# Antibody substitutions against a bacterial DUF5666 protein

The antibody Fv studied here covers a patch of β-strands and a short loop on a bacterial DUF5666 domain-containing protein. Charged and polar side chains fill much of this surface, with a few hydrophobic ones among them.

Target sequence: MKRLQGVITFKDIGRGTWEFLSKDGQRYEIVGGDESLYQDGQQVTIRGNILKDAMSAGNIGPIFEVQSIED

Starting antibody: VH: EVQLVESGGGLVQPGGSLRLSCAASGFTIDDWAVHWVRQAPGKGLEWVASILTEADSTYYADSVKGRFTISADTSKNTAYLQMNSLRAEDTAVYYCARIEMNGEGQPWFAYWGQGTLVTVSS VL: DIQMTQSPSSLSASVGDRVTITCRASQSISNNLAWYQQKPGKAPKLLIYSASSLQSGVPSRFSGSRSGTDFTLTISSLQPEDFATYYCQQFYTIPFTFGQGTKVEIK

Backbone model:
């Protein structure tokens, strides 16, 4: 279970994609978590796991599945 | 005031080892990654490694993977770059740096240390 | 990995000239590009972030722009203190990569 702090943004490219920039500079496509997570420009702390067998179709980076949100 | 101060550079023979330090102030290395960027004499800039202990994250450039190890001591607010199996092409000034980011998910290296010189020479 | 191709490698210009430096990314990076100035013996200094945003304290003669994967740093009226090497850098994906640099010499 990894804990990431950073900024979530919406990328309006085709189907739409939610991107997370961690404070370590790594980008993720994020999935899962509560609907309250999905606000463009929100700074959040999230806990979850990197999906090892999946890659973002948009070449954003690895996919991170959110288990919980901290504040 | 955010500051980064590198130390530990010096002259070392090929195959040798050296440990660099990056002492941070004005922020905690728990919250923000420390990045190492190097510049060979008369050459450009190359990102080398990054660590963020709170994210359990380390990243390495392919050119140093397996030879360099980045670590941090959060109680001293200091990151380290352990450089093993040094080669002549590792000769460079080594900077540590920290990012800033905006609400549009765009980062940049806002803060840089002064650099410490590593010379790998017979 | 994303390659940043910077041109020219060097240039000479007179005080007052308009100077243009370009970087091309090997793939889309959106606005995840920064420009740095570096003087001999010093650390890089941030000039432009997010492709076109001017860092606080940087003179307004510096500007940045983007067209697709082509990025431009412009110095509208070159000053003697602008003698330096300039680097672009992408921040879209790790490994973070820099252009090879442009050395600007004042005649």
């Amino acid at each position: 279970m990894k804990r990431l702090q950073g900024v979530i943004t919406f990328k309006d490219i085709g189907r739409g994609t939610w991107e997370f920039l961690s404070k370590d500079g790594q980008r993720y496509e994020i999935v899962g978590g509560d609907e309250s997570l999905y606000q463009d420009g929100q700074q959040v702390t999230i806990r979850g796991n990197i999906l090892k067998d999946a890659m973002s179709a948009g070449n954003i980076g690895p996919i991170f599945e959110v288990q919980s949100i901290e504040d | 005031e955010v500051q980064l101060v590198e130390s530990g550079g010096g002259l070392v023979q090929p195959g040798g080892s050296l440990r660099l330090s990056c002492a941070a102030s004005g922020f905690t290395i728990d919250d923000w990654a420390v990045h190492w960027v190097r510049q060979a004499p008369g050459k450009g800039l190359e990102w080398v490694a990054s660590i963020l202990t709170e994210a359990d994250s380390t990243y390495y450039a392919d050119s140093v993977k397996g030879r360099f190890t980045i670590s941090a001591d959060t109680s001293k607010n200091t990151a380290y770059l352990q450089m093993n199996s040094l080669r002549a092409e590792d000769t460079a000034v080594y900077y540590c740096a920290r990012i800033e980011m905006n609400g549009e998910g765009q980062p940049w290296f806002a803060y840089w240390g002064q650099g410490t010189l590593v010379t790998v020479s017979s | 990995d994303i390659q940043m191709t910077q041109s020219p490698s060097s240039l000479s210009a007179s005080v007052g000239d308009r100077v243009t430096i370009t970087c091309r990314a090997s793939q889309s990076i959106s606005n995840n590009l920064a420009w740095y100035q570096q003087k001999p013996g010093k650390a890089p200094k941030l000039l432009i972030y997010s492709a076109s945003s001017l860092q606080s304290g940087v003179p307004s003669r510096f500007s940045g722009s983007r067209s697709g994967t082509d990025f431009t740093l412009t110095i509208s009226s070159l000053q003697p203190e602008d003698f330096a090497t300039y680097y672009c850098q992408q921040f879209y994906t790790i490994p973070f990569t820099f252009g090879q640099g442009t050395k600007v010499e004042i005649k």

Numbering is sequential along each chain. Antibody residues are marked heavy or light, and all others belong to the target. Computation, rather than measurement, supplies every structure and every verdict on whether binding rises, falls or holds.

## Heavy G105F

True or false: does heavy G105F leave binding close to that of the starting design?

False; predicted binding deteriorates sharply. The backbone of this CDR-H3 glycine hydrogen-bonds to target R27, whereas the mutant cannot be placed reliably. A bulky ring may crowd the interface or distort the loop.

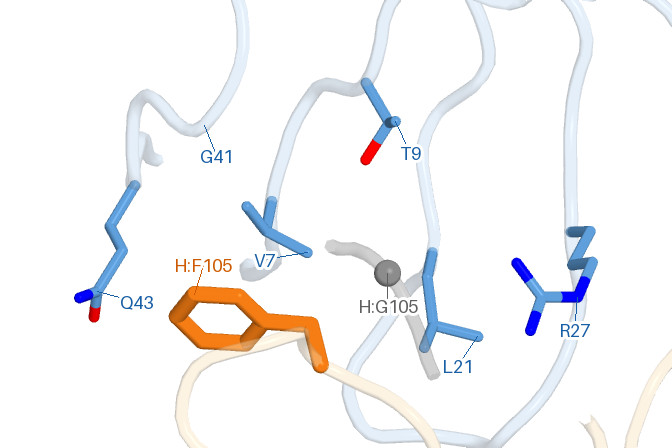
Heavy G105F is shown with the old residue gray, the new one orange, and target V7, T9, L21, R27, G41 and Q43 blue. The close-ups each come from a single predicted structure, whose polar contacts are dashed; the discussion ignores those that don't recur across predictions.

## Light F91Y and F96Y

Would you agree that the light F91Y and F96Y mutant binds better than the starting design?

Disagree; it is predicted to bind far worse. Originally, light F91 bonds through its backbone to target R27, and light F96 rests on G25. The added hydroxyls may be hard to accommodate, but the mutant's position is uncertain and neither can be singled out.

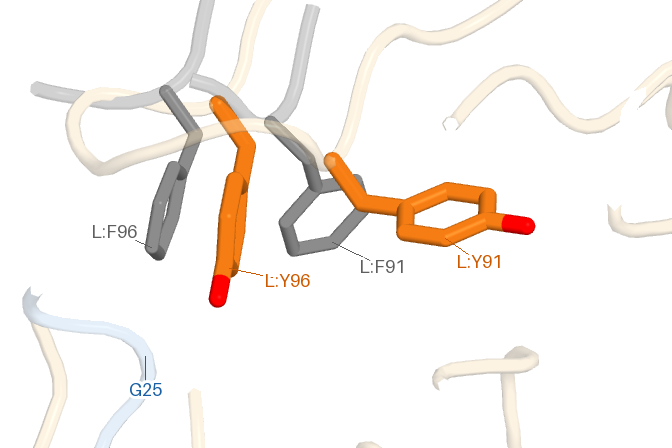
Light F91Y and F96Y appear with target G25.

## Heavy N102D

Should I expect heavy N102D to boost binding?

No, expect a steep decline. This CDR-H3 asparagine only grazes target V7, and no dependable complex emerges with the negatively charged aspartate. So faint a contact does not explain the loss.

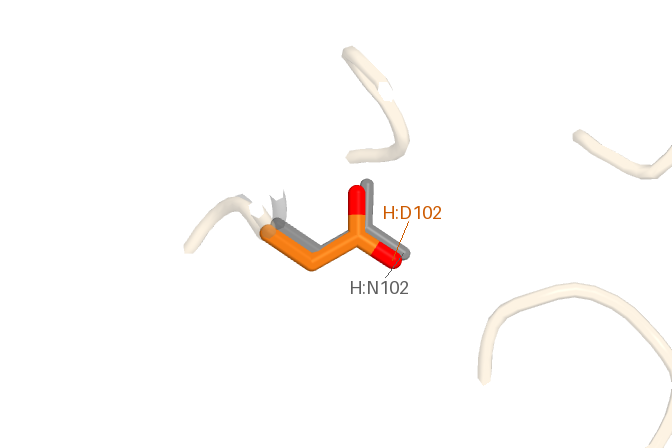
Heavy N102D has no target residue near enough to draw.

## Heavy D31S and light F96I

Is the mutant with heavy D31S and light F96I a stronger binder than the starting design?

No, it is computed to be much weaker. Heavy D31 skims target Q5 and K23, and light F96 covers G25, but their replacements' contacts are unresolved. Losing the charge, the ring or both could be responsible.

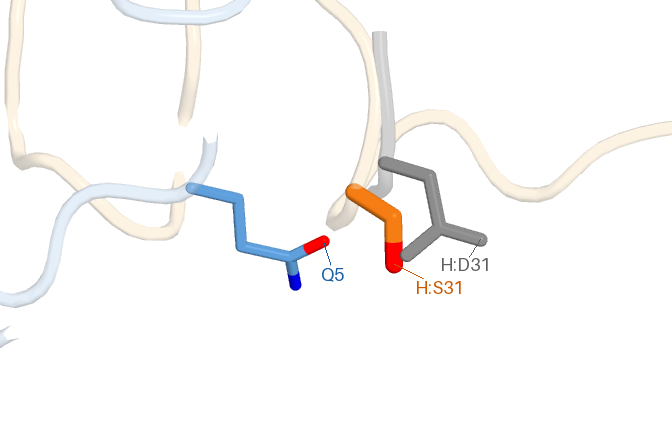
Heavy D31S appears with target Q5.

## Light Y92S

Is it true that light Y92S changes binding very little?

No; predicted binding improves, and this becomes the best design so far. Serine keeps the CDR-L3 backbone hydrogen bond to target R27 without tyrosine's packing against it, so the ring seems dispensable. Elsewhere, heavy D31 gains a hydrogen bond to Q5, which may contribute.

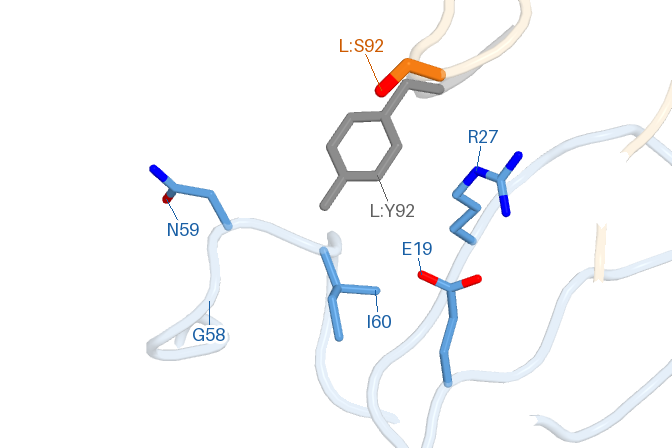
Light Y92S appears with target E19, R27, G58, N59 and I60.

## Light F96Y

Do you agree that adding light F96Y improves on the best design so far?

Disagree; modelled binding is worse. Packing on target G25 gives way to a hydrogen bond with its backbone. Despite some new packing elsewhere, heavy D56, Y59 and I99 lose contacts with target K2, Q26 and K23 respectively, suggesting that the hydroxyl shifts the wider fit.

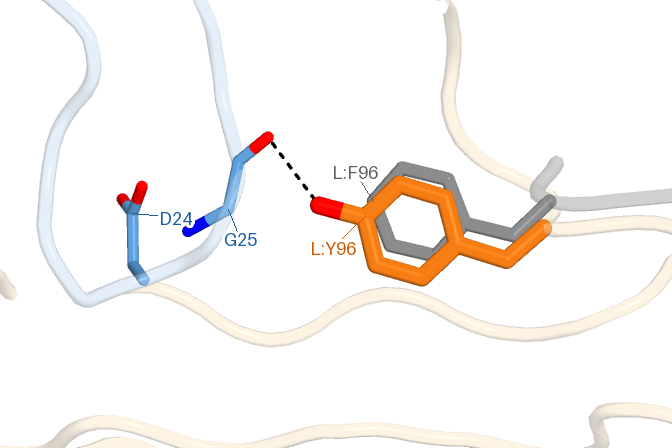
Light F96Y appears with target D24 and G25.

## Light F91D and I94Y

Are light F91D and I94Y likely to boost binding?

No, expect a decline. Light D91 adds a salt bridge to its backbone bond with target R27, while light Y94 stays against Q26 and hydrogen-bonds to the D24 backbone. CDR-L1 also reaches K11 and I13. However, the heavy chain loses contacts with K2, Q5 and Q26, which may outweigh these gains.

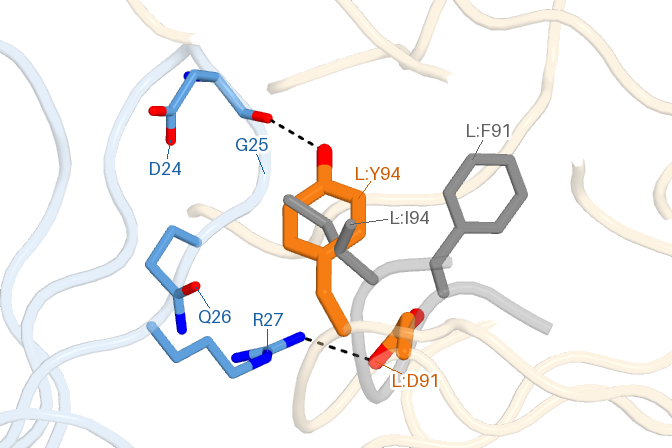
Light F91D and I94Y appear with target D24, G25, Q26 and R27.

## Heavy L52T and light F91I

Do heavy L52T and light F91I give a stronger binder than the best design so far?

No, the prediction is weaker binding. The smaller threonine still meets target D24 but no longer K23, and light I91 loses the backbone bond to R27. CDR-H2 also gives up hydrogen bonds to K2 and D24, though heavy D56 gains a salt bridge to K2. Either substitution could be costly.

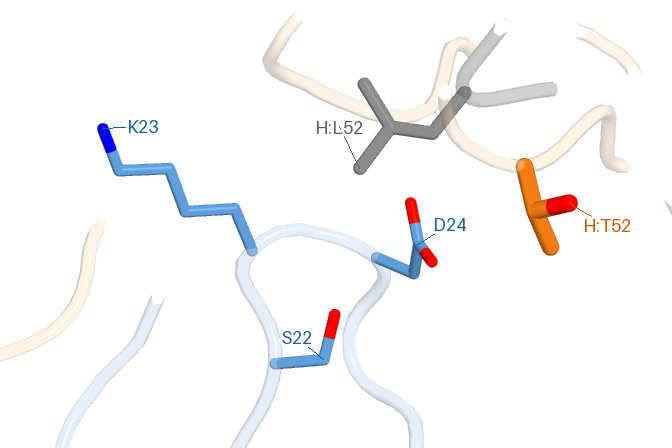
Heavy L52T appears with target S22, K23 and D24.

## Heavy E54L

True or false: does heavy E54L make little difference?

False; computed binding deteriorates greatly. Leucine lies against target R3 and Q5 but cannot replace glutamate's salt bridge to R3, and heavy D31 loses its bond to Q5. This CDR-H2 position apparently needs charge more than hydrophobic contact.

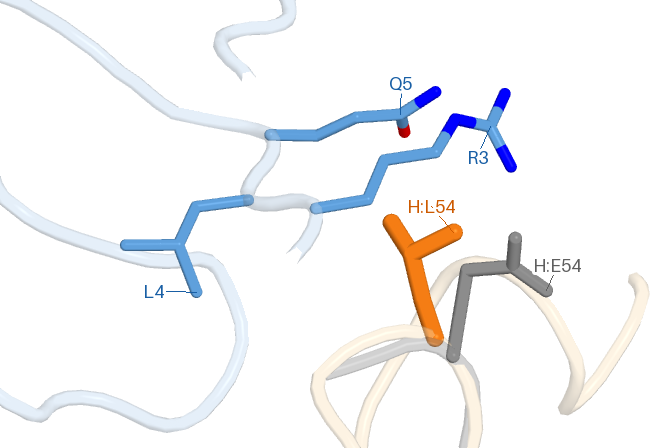
Heavy E54L appears with target R3, L4 and Q5.

## Heavy I99T and light F91V

Would you agree that heavy I99T with light F91V makes a better binder?

Disagree; it is predicted to bind far worse. Beforehand, heavy I99 presses against target K23 and the light F91 backbone bonds to R27. Shrinking both side chains may loosen the interface, but there is no trustworthy mutant structure to confirm this.

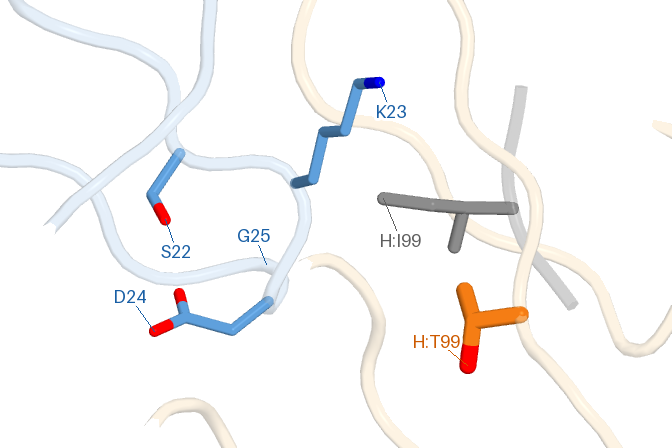
Heavy I99T appears with target S22, K23, D24 and G25.

## Heavy G103L

Should I expect a boost from heavy G103L?

Yes, a boost is predicted, and it joins light Y92S in the best design so far. The CDR-H3 glycine only brushes target V7, T9 and G41, whereas leucine settles against Q43. Its side chain probably covers surface that glycine leaves open.

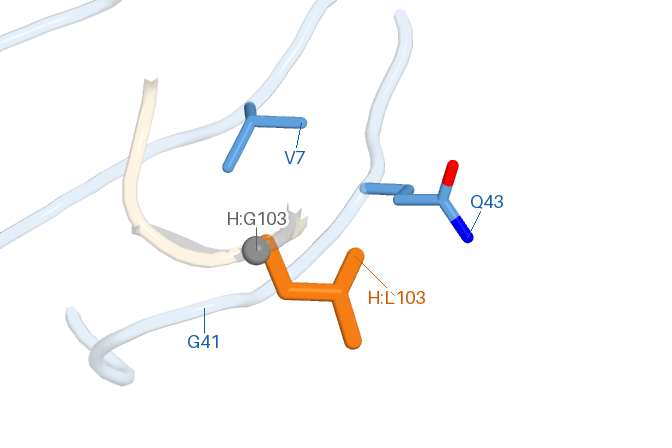
Heavy G103L appears with target V7, G41 and Q43.

## Heavy D31E and light S92E

Is the heavy D31E and light S92E mutant stronger than the best design so far?

Yes, it is modelled as stronger, and both substitutions carry forward. Heavy 31 trades its hydrogen bond to target Q5 for packing and a salt bridge with K23, plausibly through glutamate's longer reach. Light E92 simply keeps the backbone bond to R27. Heavy E54 now engages Q5, and heavy H35 meets D24 as heavy S57 lets go. Neither substitution can be credited alone.

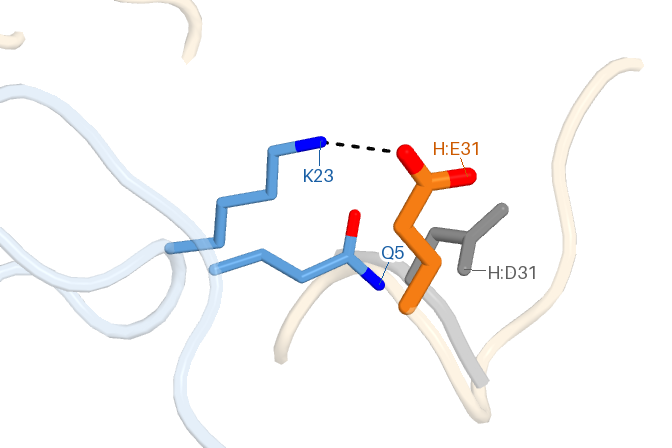
Heavy D31E appears with target Q5 and K23.

## Heavy E54D

Is it true that heavy E54D hardly changes binding?

True, as predicted here, so glutamate stays. The shorter aspartate loses the contacts with target Q5 but preserves the R3 salt bridge. Together with the leucine result, this points to charge as the important feature.

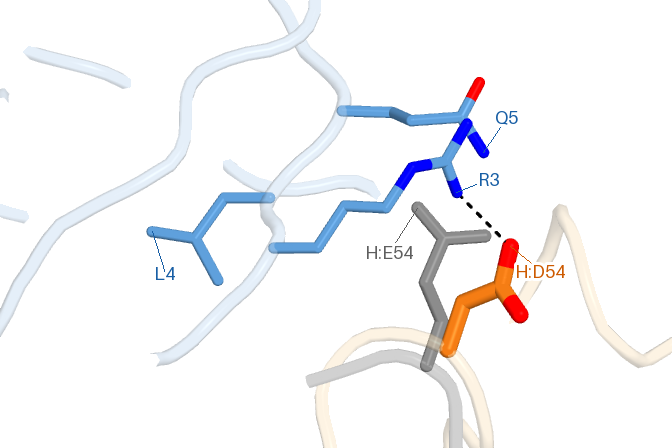
Heavy E54D appears with target R3, L4 and Q5.

## Heavy Q106H

Do you agree that heavy Q106H beats the best design so far?

Disagree; computed binding is about equal, and glutamine stays. Both side chains scarcely reach target L21, consistent with a peripheral role.

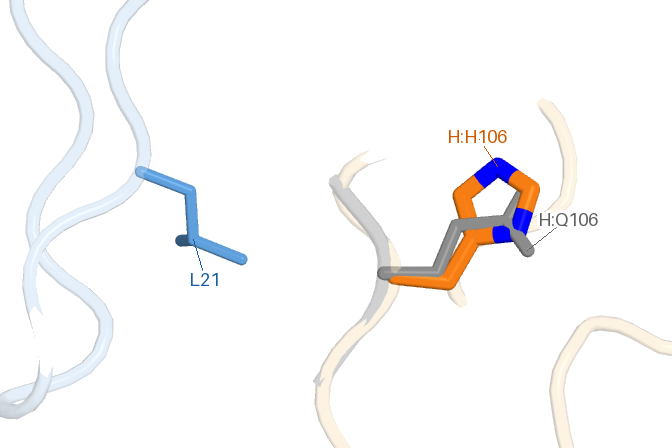
Heavy Q106H appears with target L21.

## Heavy I29V

Is heavy I29V likely to boost binding?

No, expect little change, so isoleucine stays. Neither residue holds a lasting target contact from this CDR-H1 position. Heavy E31 loses its packing on K23 but retains the salt bridge.

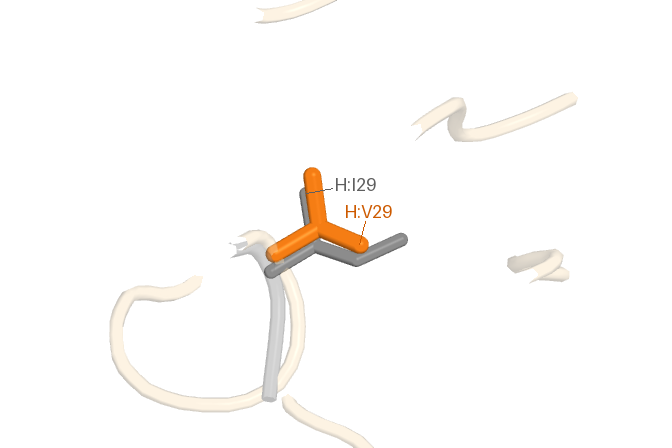
Heavy I29V has no target residue close enough to show.

## Heavy E31G

Is the heavy E31G mutant a stronger binder than the best design so far?

No, it is predicted to be far weaker. Glycine removes the side chain that lies along target K23 and pairs with its charge, and the mutant finds no convincing placement. Extra loop flexibility may add to the loss.

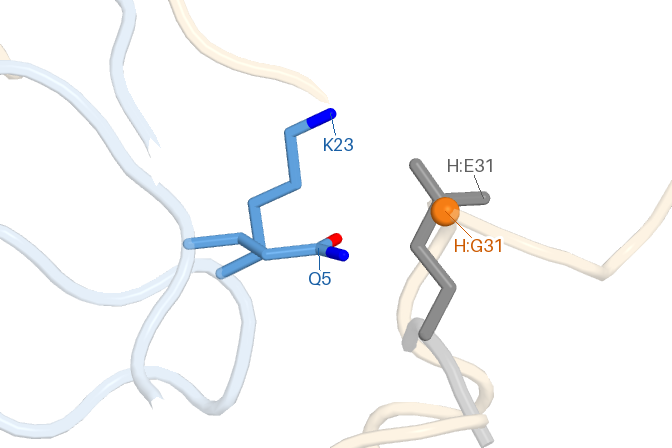
Heavy E31G appears with target Q5 and K23.

## What this target wants from a binder

The best design overall carries heavy D31E, heavy G103L and light Y92E. It is predicted to bind far better than the start, with a confidently modelled interface.

Final antibody: VH: EVQLVESGGGLVQPGGSLRLSCAASGFTIDEWAVHWVRQAPGKGLEWVASILTEADSTYYADSVKGRFTISADTSKNTAYLQMNSLRAEDTAVYYCARIEMNLEGQPWFAYWGQGTLVTVSS VL: DIQMTQSPSSLSASVGDRVTITCRASQSISNNLAWYQQKPGKAPKLLIYSASSLQSGVPSRFSGSRSGTDFTLTISSLQPEDFATYYCQQFETIPFTFGQGTKVEIK

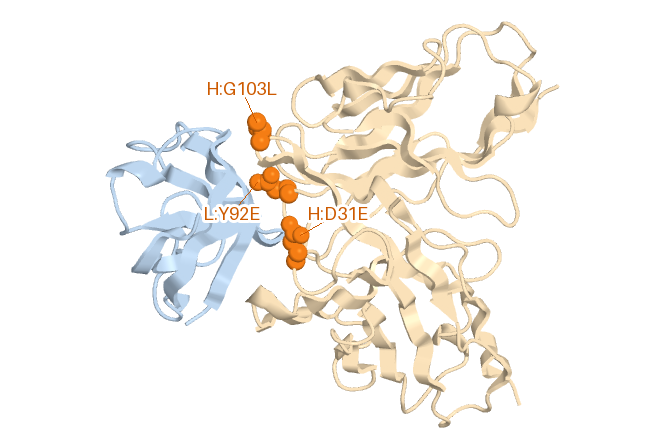
The whole final complex shows the target pale blue, the antibody pale orange, and side chains that differ from the start as orange spheres.

The predictions favor acidic side chains facing target R3 and K23: glutamate or aspartate at heavy 54, and glutamate at heavy 31. Heavy W32, L52, Y59, I99, M101 and P107 supply largely hydrophobic packing across target L21, K23, D24 and Q26, while leucine at heavy 103 extends the interface to Q43.

Target R27 is held largely by backbone hydrogen bonds from heavy G105, light F91 and light 92, where serine or glutamate serves without a ring. The predictions also favor keeping phenylalanine at light 91 and 96, although light 91 is only ever changed alongside another position.

They argue against phenylalanine at heavy 105, aspartate at heavy 102, and removing the acids at heavy 31 or 54. A new hydrogen bond or salt bridge is no guarantee of better predicted binding when contacts elsewhere are lost.